# Designing a minibinder for the F52C9.5 PAN domain

The target is the PAN domain of uncharacterized protein F52C9.5 from Caenorhabditis elegans.

Target sequence: CPSTFFSRHPQMILVGFAESVSDSPSFEHCFDTCLNSYQLFGFNCTSGMYYFEENQLNCILNSENRNTQRELFTEENTDIVDYFEVEC

Starting binder: MNFSKKEAREILRDFEGKEKTKENIAEFATALLTLGVSPREANIIILAAVQGIPDPEFDRWLASQ

Predicted complex (target, then binder):
């Protein structure tokens, strides 16, 4: 994908379509894991969530995104999280 | 999608026997949220269910609902 768009939505999450849940030391690492998801996990990551205050299971990567599952794109009212997308 | 709490419990109990289509998964996710499961925990529960991985903690929680 030679032209990649990023978007970032604080305090939003996508529920239901996680393909991997892992430990990540940083948002940037979680994002890089999404970019390499096919090599690492065998699915094409199009969005993810990073939970800033958790040390375990804090990088959740999805095969869907805000546009493909609008009803399940919802606000996180408790935890500090960023939702991100990768689009071509 | 809006469910009563009674409907949500029925949806959760029935999910094991359903085909894991996007529609059925969305219904399951909505039911979990309706019953107050956090979004993060819901994602973890759903991933295990879709992968066929046993989740005894979820099973006990559901039985208590």
């Amino acid at each position: 994908c030679p032209s990649t768009f990023f978007s970032r939505h604080p305090q939003m999450i996508l529920v239901g379509f996680a393909e991997s849940v892992s430990d990540s030391p940083s948002f940037e690492h979680c994002f890089d894991t999404c970019l390499n998801s096919y090599q690492l996990f065998g699915f094409n990551c199009t969005s993810g969530m990073y939970y800033f205050e958790e040390n375990q299971l804090n990088c959740i990567l999805n095969s869907e995104n805000r546009n493909t599952q609008r009803e399940l794109f919802t606000e996180e009212n408790t935890d500090i999280v960023d939702y991100f997308e990768v689009e071509c | 999608m809006n469910f009563s709490k009674k409907e949500a419990r029925e949806i959760l109990r029935d999910f094991e026997g359903k085909e894991k289509t996007k529609e059925n998964i969305a219904e399951f996710a909505t039911a979990l949220l309706t019953l107050g499961v956090s979004p993060r925990e819901a994602n973890i529960i759903i991933l295990a269910a879709v992968q066929g991985i046993p989740d005894p903690e979820f099973d006990r929680w559901l039985a208590s609902q």

All structures and outcomes here are computed predictions, untested by experiment.

## Trial 1: M1Y, K22S

Problem: The starting binder is the first reference, the design to beat. How do its mutations M1Y and K22S fare?

Solution: The modelled interface deteriorates sharply. Binder Y1 loses methionine's contacts with target E71. In helix 2, S22 hydrogen-bonds to target Q69 but gives up lysine's packing on target F17 and salt bridge to E64. Either mutation could be responsible.

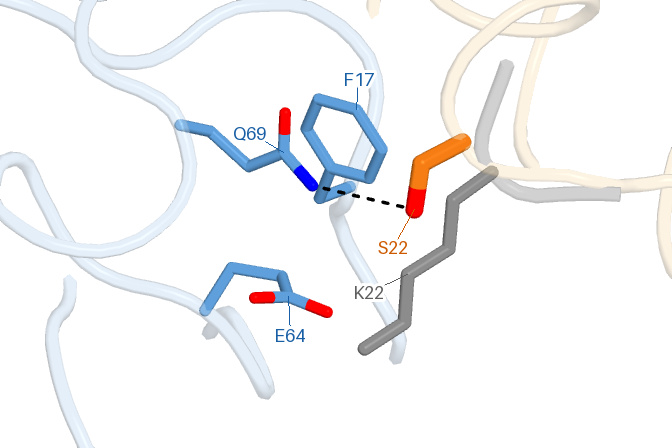
K22S near target F17, E64 and Q69, with the old side chain gray, the new one orange and target residues blue. Dashes in these pictures mark polar contacts in a single prediction; the discussion ignores those that don't recur across predictions.

## Trial 2: I46T, V50R, D59E

Problem: What follows from I46T and V50R in helix 3, with D59E in helix 4?

Solution: The predicted effect is positive, and this becomes the reference. Where valine made no lasting contact, binder R50 forms a salt bridge with target E19 and hydrogen-bonds to the target's A18 backbone. T46 still rests on target G16, and E59 has no stable partner. Arginine's reach and charge plausibly help, though the mutation is not isolated.

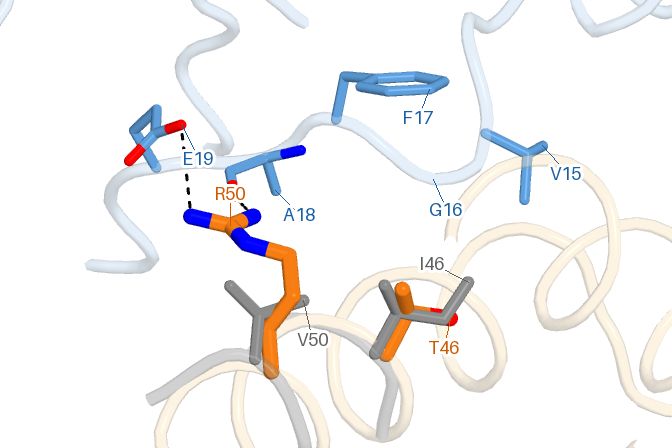
V50R and I46T beside target G16, A18 and E19.

## Trial 3: A26S, T30I, A48Q

Problem: How do A26S and T30I in helix 2 fare with A48Q in helix 3?

Solution: The modelled interface deteriorates. Binder A26 sat against target F17, which the more polar serine only grazes. I30 gains packing against target E71 and L72, while position 48 stays unengaged.

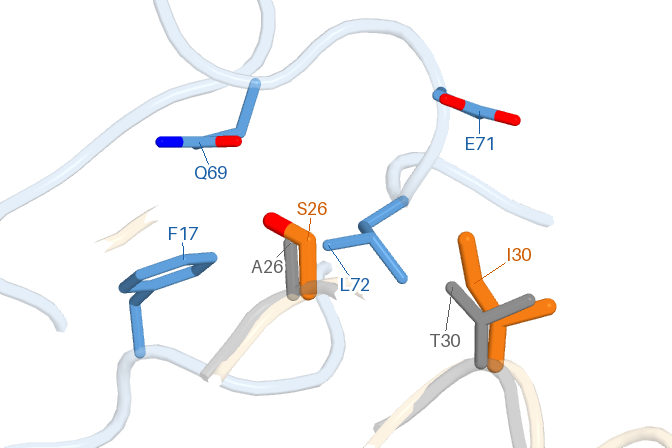
A26S and T30I with target F17, Q69, E71 and L72.

## Trial 4: I25Y, L33W, R40M

Problem: What do I25Y and L33W in helix 2 do alongside R40M in helix 3?

Solution: The predicted effect is strongly negative. Binder M40 keeps contact with target Y51 but, lacking arginine's donors, loses hydrogen bonds to the target backbone at Q56 and L57. Y25 gives up packing on target F17. Bulky W33 adds contacts with target L72 and T74 without rescuing the combination.

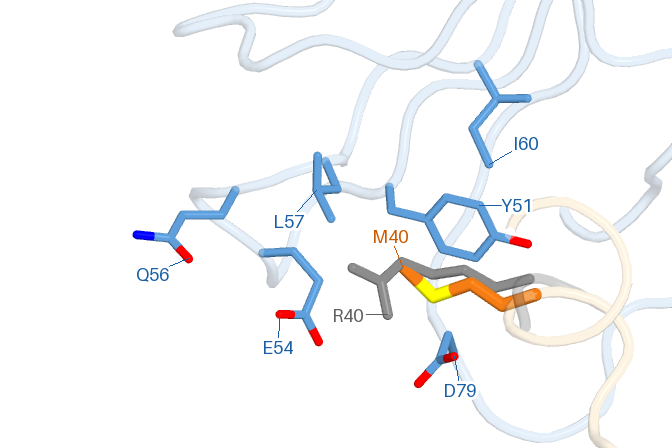
R40M among target Y51, E54, Q56 and L57.

## Trial 5: D14S, A26S, T30I

Problem: What if A26S and T30I accompany D14S in helix 1?

Solution: The modelled interface deteriorates. Binder position 14 has no persistent contact before or after. Again S26 loosens from target F17 while I30 meets target E71 and L72.

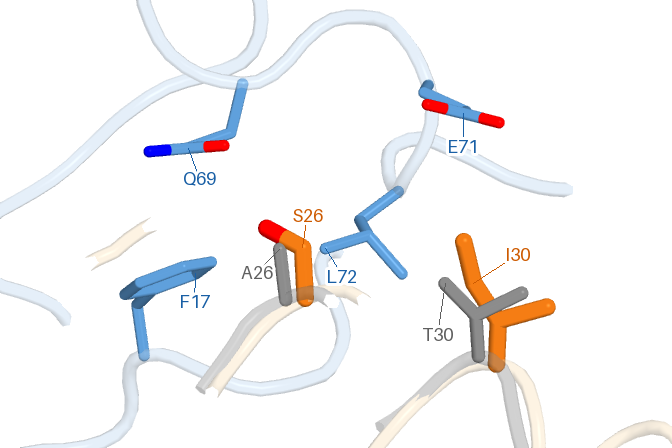
A26S and T30I facing target F17, Q69, E71 and L72.

## Trial 6: A26S, T34V, D55N

Problem: How does A26S fare with T34V in helix 2 and D55N in a loop?

Solution: The predicted effect is negative. Binder positions 34 and 55 engage the target in neither form, so suspicion falls on serine's weaker packing against target F17.

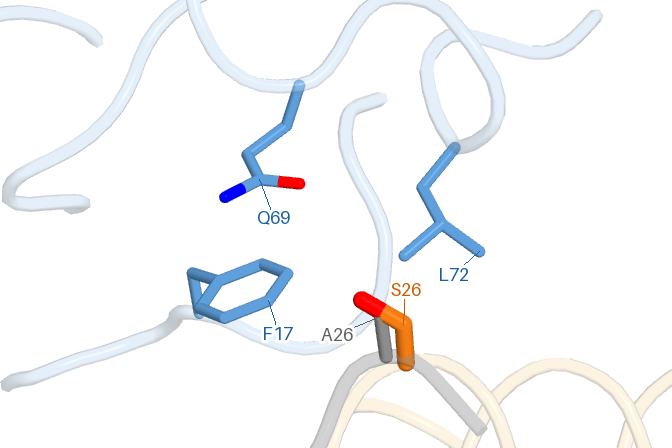
A26S beside target F17, Q69 and L72.

## Trial 7: A26S, P54S

Problem: What comes of pairing A26S with the loop mutation P54S?

Solution: This pair makes the modelled interface deteriorate. Binder S26 again only brushes target F17, and position 54 remains uninvolved. Elsewhere, binder R40 gains a salt bridge to target E54, while binder L47 leaves target S20.

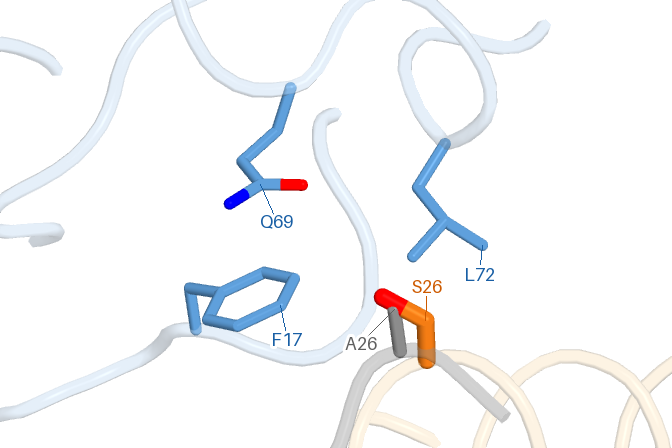
A26S near target F17, Q69 and L72.

## Trial 8: D14S, E16K, T30I

Problem: What happens when helix 1 takes D14S and E16K, together with T30I?

Solution: The predicted effect is roughly neutral, and the reference stays. Binder I30 adds packing on target E71 and L72, A26 loses target F17, and neither helix 1 position engages. Only positions 16 and 26 differ from trial 5, which supports a cost for serine there, although lost F17 contact cannot be the whole explanation.

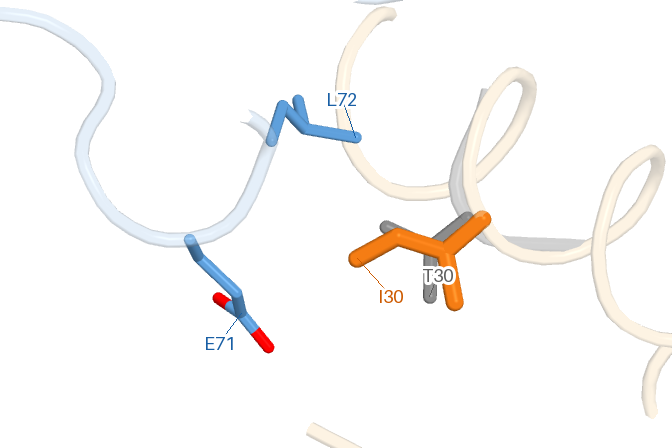
T30I beside target E71 and L72.

## Trial 9: I25F, T46I

Problem: How does the binder respond to I25F and the reversion T46I?

Solution: Its modelled interface deteriorates. Binder F25 only skims target F17, where isoleucine packed, and binder K22 and A26 also lose that ring. Position 46 keeps target G16. An aromatic side chain may fit poorly at position 25, consistent with trial 4.

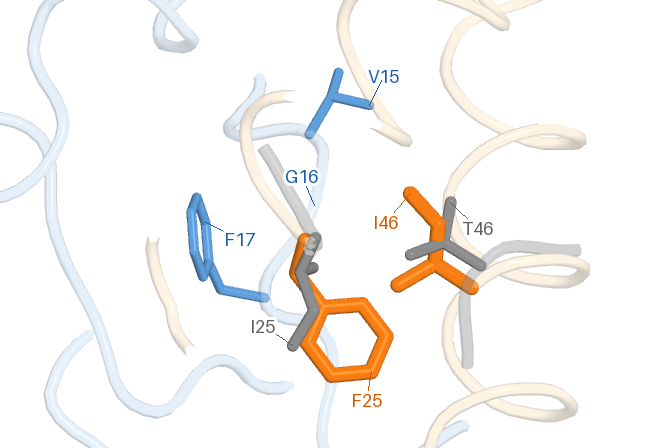
I25F and T46I around target V15, G16 and F17.

## Trial 10: T30K, P39A, R50K

Problem: What is the effect of T30K with P39A and R50K in helix 3?

Solution: The predicted effect is negative. Binder K50 preserves arginine's interactions, and K30 adds a salt bridge to target E71. A39 retains target I13 but loses proline's contact with target E76. These contacts do not clearly explain the decline.

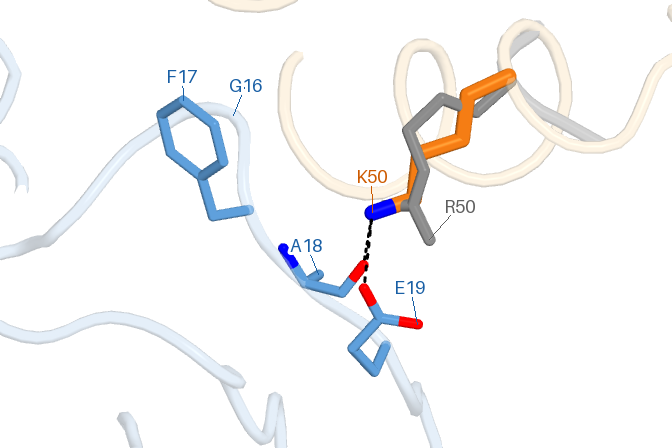
R50K near target G16, A18 and E19.

## Trial 11: R40F, I44Q, L47R

Problem: How does helix 3 take R40F, I44Q and L47R?

Solution: The modelled interface deteriorates slightly. Binder F40 still lies against target Y51, but its ring cannot replace arginine's hydrogen bonds. Q44 loses target L57, and R47 shifts from target E19 and S20 to A18 and V21.

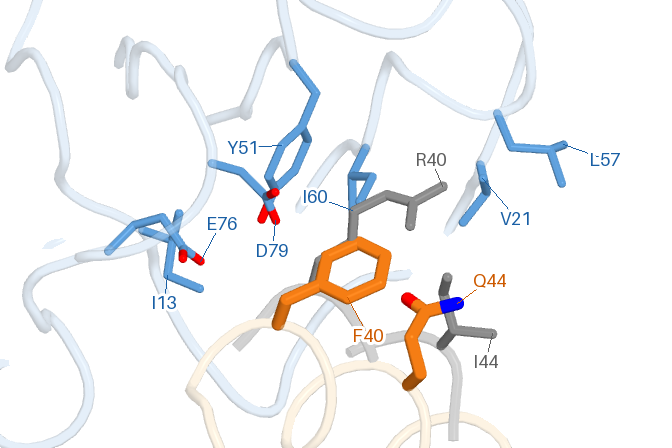
R40F and I44Q among target Y51, L57 and I60.

## Trial 12: I25N, N43Q, L47I

Problem: What results from I25N with N43Q and L47I in helix 3?

Solution: A large negative effect is predicted. Polar N25 loses the binder isoleucine's packing on target F17. Q43 keeps asparagine's hydrogen bonds to the target's L14 and G16 backbone, and I47 still contacts target S20. Lost hydrophobic packing is a plausible cause, though the longer glutamine may also matter.

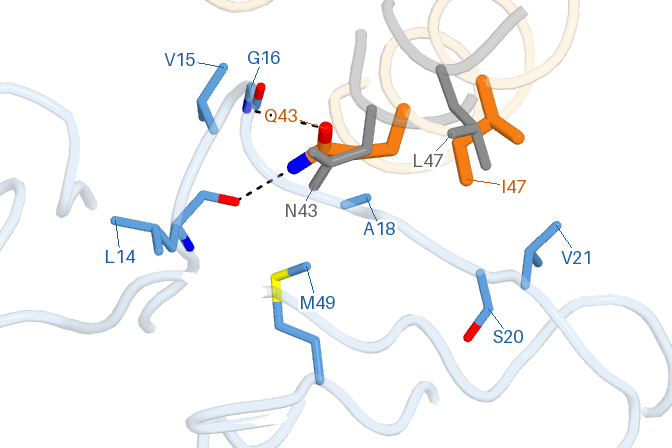
N43Q and L47I along target L14, G16, A18, S20 and V21.

## Trial 13: A26S, I44R, I53V

Problem: How does A26S fare with I44R and the loop mutation I53V?

Solution: The modelled interface improves slightly, and all three mutations enter the reference. This time binder S26 hydrogen-bonds to target Q69, which may compensate for leaving F17. R44 loses target L57, position 53 stays unengaged, and binder A29 gains target L72. Serine seems acceptable when its hydroxyl finds a partner, but no single mutation can be credited.

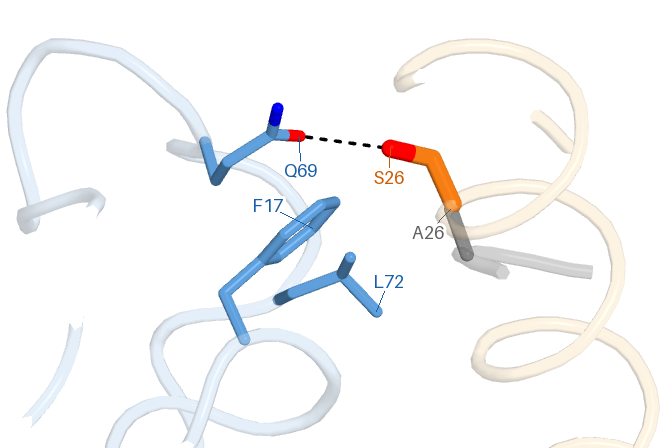
A26S with target F17, Q69 and L72.

## Trial 14: T30I, P54S

Problem: What do T30I and P54S do to this reference?

Solution: The predicted effect is slightly positive, and both are carried forward. Threonine only grazed target L72, whereas the larger, nonpolar I30 settles against target E71 and L72. Binder S54 makes no lasting contact. Similar packing brought no net gain in trials 3, 5 and 8, so any benefit appears to depend on context.

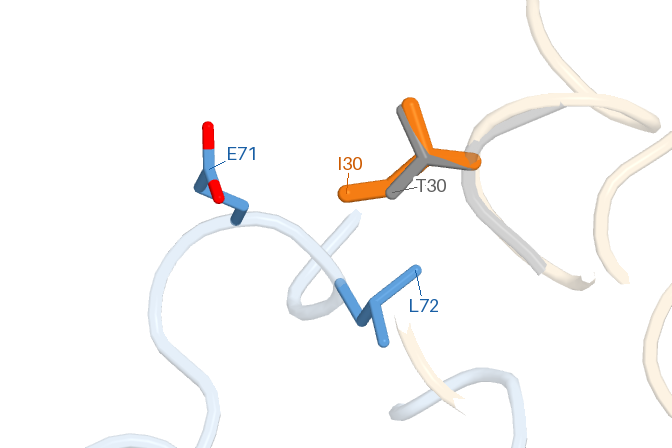
T30I near target E71 and L72.

## Trial 15: P39A, R40W, R50V

Problem: What follows from P39A, R40W and R50V?

Solution: The modelled interface deteriorates greatly. Binder W40 keeps target Y51 but loses salt bridges to target E54 and D79. V50 forfeits the bridge to target E19 and the backbone hydrogen bonds, and A39 loses target T74. Removing both positive charges from these acidic surroundings probably contributes.

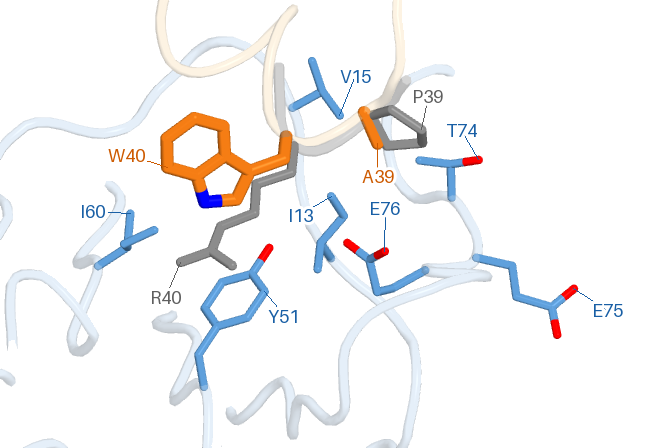
R40W and P39A among target I13, Y51 and T74.

## Trial 16: S26A, T46V, A48K

Problem: How do S26A, T46V and A48K compare with the reference?

Solution: The modelled interface is about as good, and the reference stays. Binder A26 loses the hydrogen bond to target Q69, V46 still covers target G16, and K48 finds no stable partner. Neither the serine nor the threonine hydroxyl appears essential.

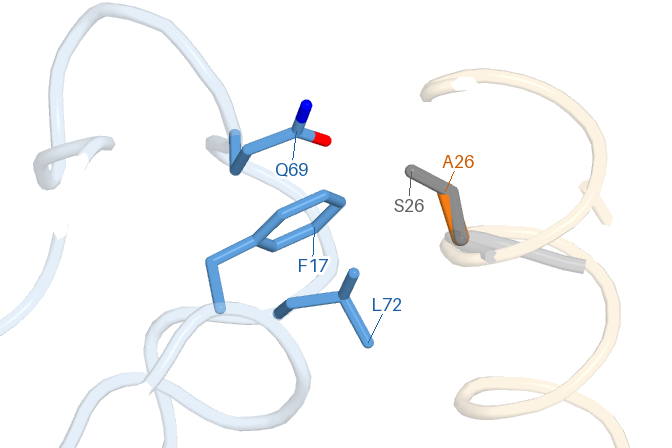
S26A beside target F17, Q69 and L72.

## Trial 17: N43Y, R50E

Problem: What happens with N43Y and R50E?

Solution: The predicted effect is strongly negative. The binder cannot be placed reliably, so its new contacts are unknown. Tyrosine may be too bulky where asparagine bonded to the target backbone, and glutamate may repel target E19.

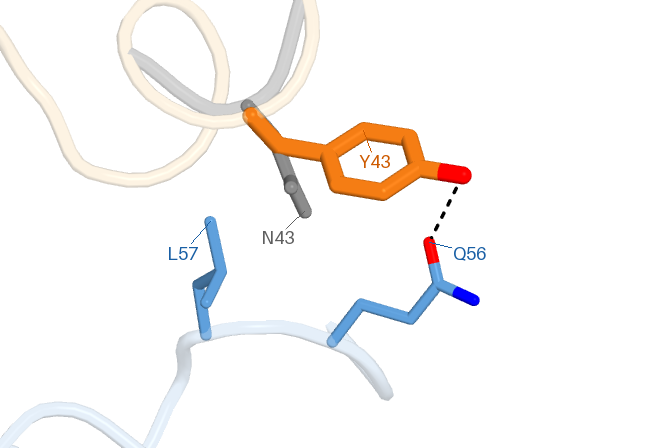
N43Y near target Q56 and L57, with the old binder laid onto the new pose.

## Trial 18: M1Y, S26L, A42L

Problem: How do M1Y and S26L fare with A42L in helix 3?

Solution: The modelled interface deteriorates severely, with no trustworthy pose. Binder M1 and S26 had hydrogen-bonded to target E71 and Q69 respectively, and A42 had brushed target V15. The leucines might crowd the interface, but M1Y also featured in trial 1's large decline.

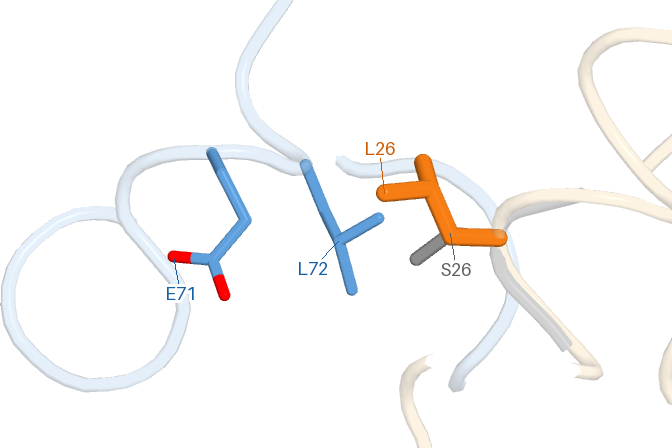
S26L near target E71 and L72, with the old binder superimposed on the new pose.

## The resulting design

The best design comes from trial 14 and carries A26S, T30I, I44R, I46T, V50R, I53V, P54S and D59E. Its interface is confidently predicted and ranks far above the starting one.

Final binder: MNFSKKEAREILRDFEGKEKTKENISEFAIALLTLGVSPREANRITLAARQGVSDPEFERWLASQ

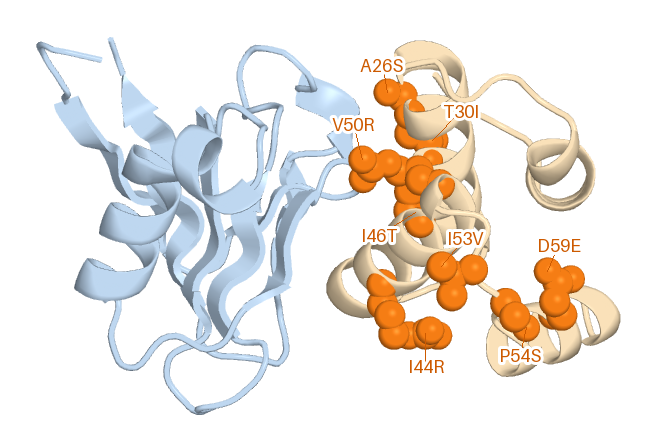
The final complex, with the target pale blue, the binder pale orange and side chains that differ from the start as orange spheres.

## What this target wants from a binder

On helix 3, the predictions favor arginine at binder positions 40 and 50. R40 pairs with target E54 and D79 and lies against Y51, while R50 reaches target E19 and the G16 and A18 backbone. Between them, binder N43 offers a compact amide to the target's L14 and G16 backbone, and threonine or valine suits position 46. Binder P39 covers target I13 and T74.

On helix 2, they favor binder K22 and I25 around target F17, with the lysine also bridging to target E64. Binder A29 and I30 supply nonpolar contact with target L72. Position 26 does best small: alanine, or serine when it reaches target Q69.

Combinations that replace R40 or R50, put aromatic or polar residues at 25, enlarge N43 or introduce Y1 are all predicted to fare worse. Because the mutations come in groups, these preferences remain inferences.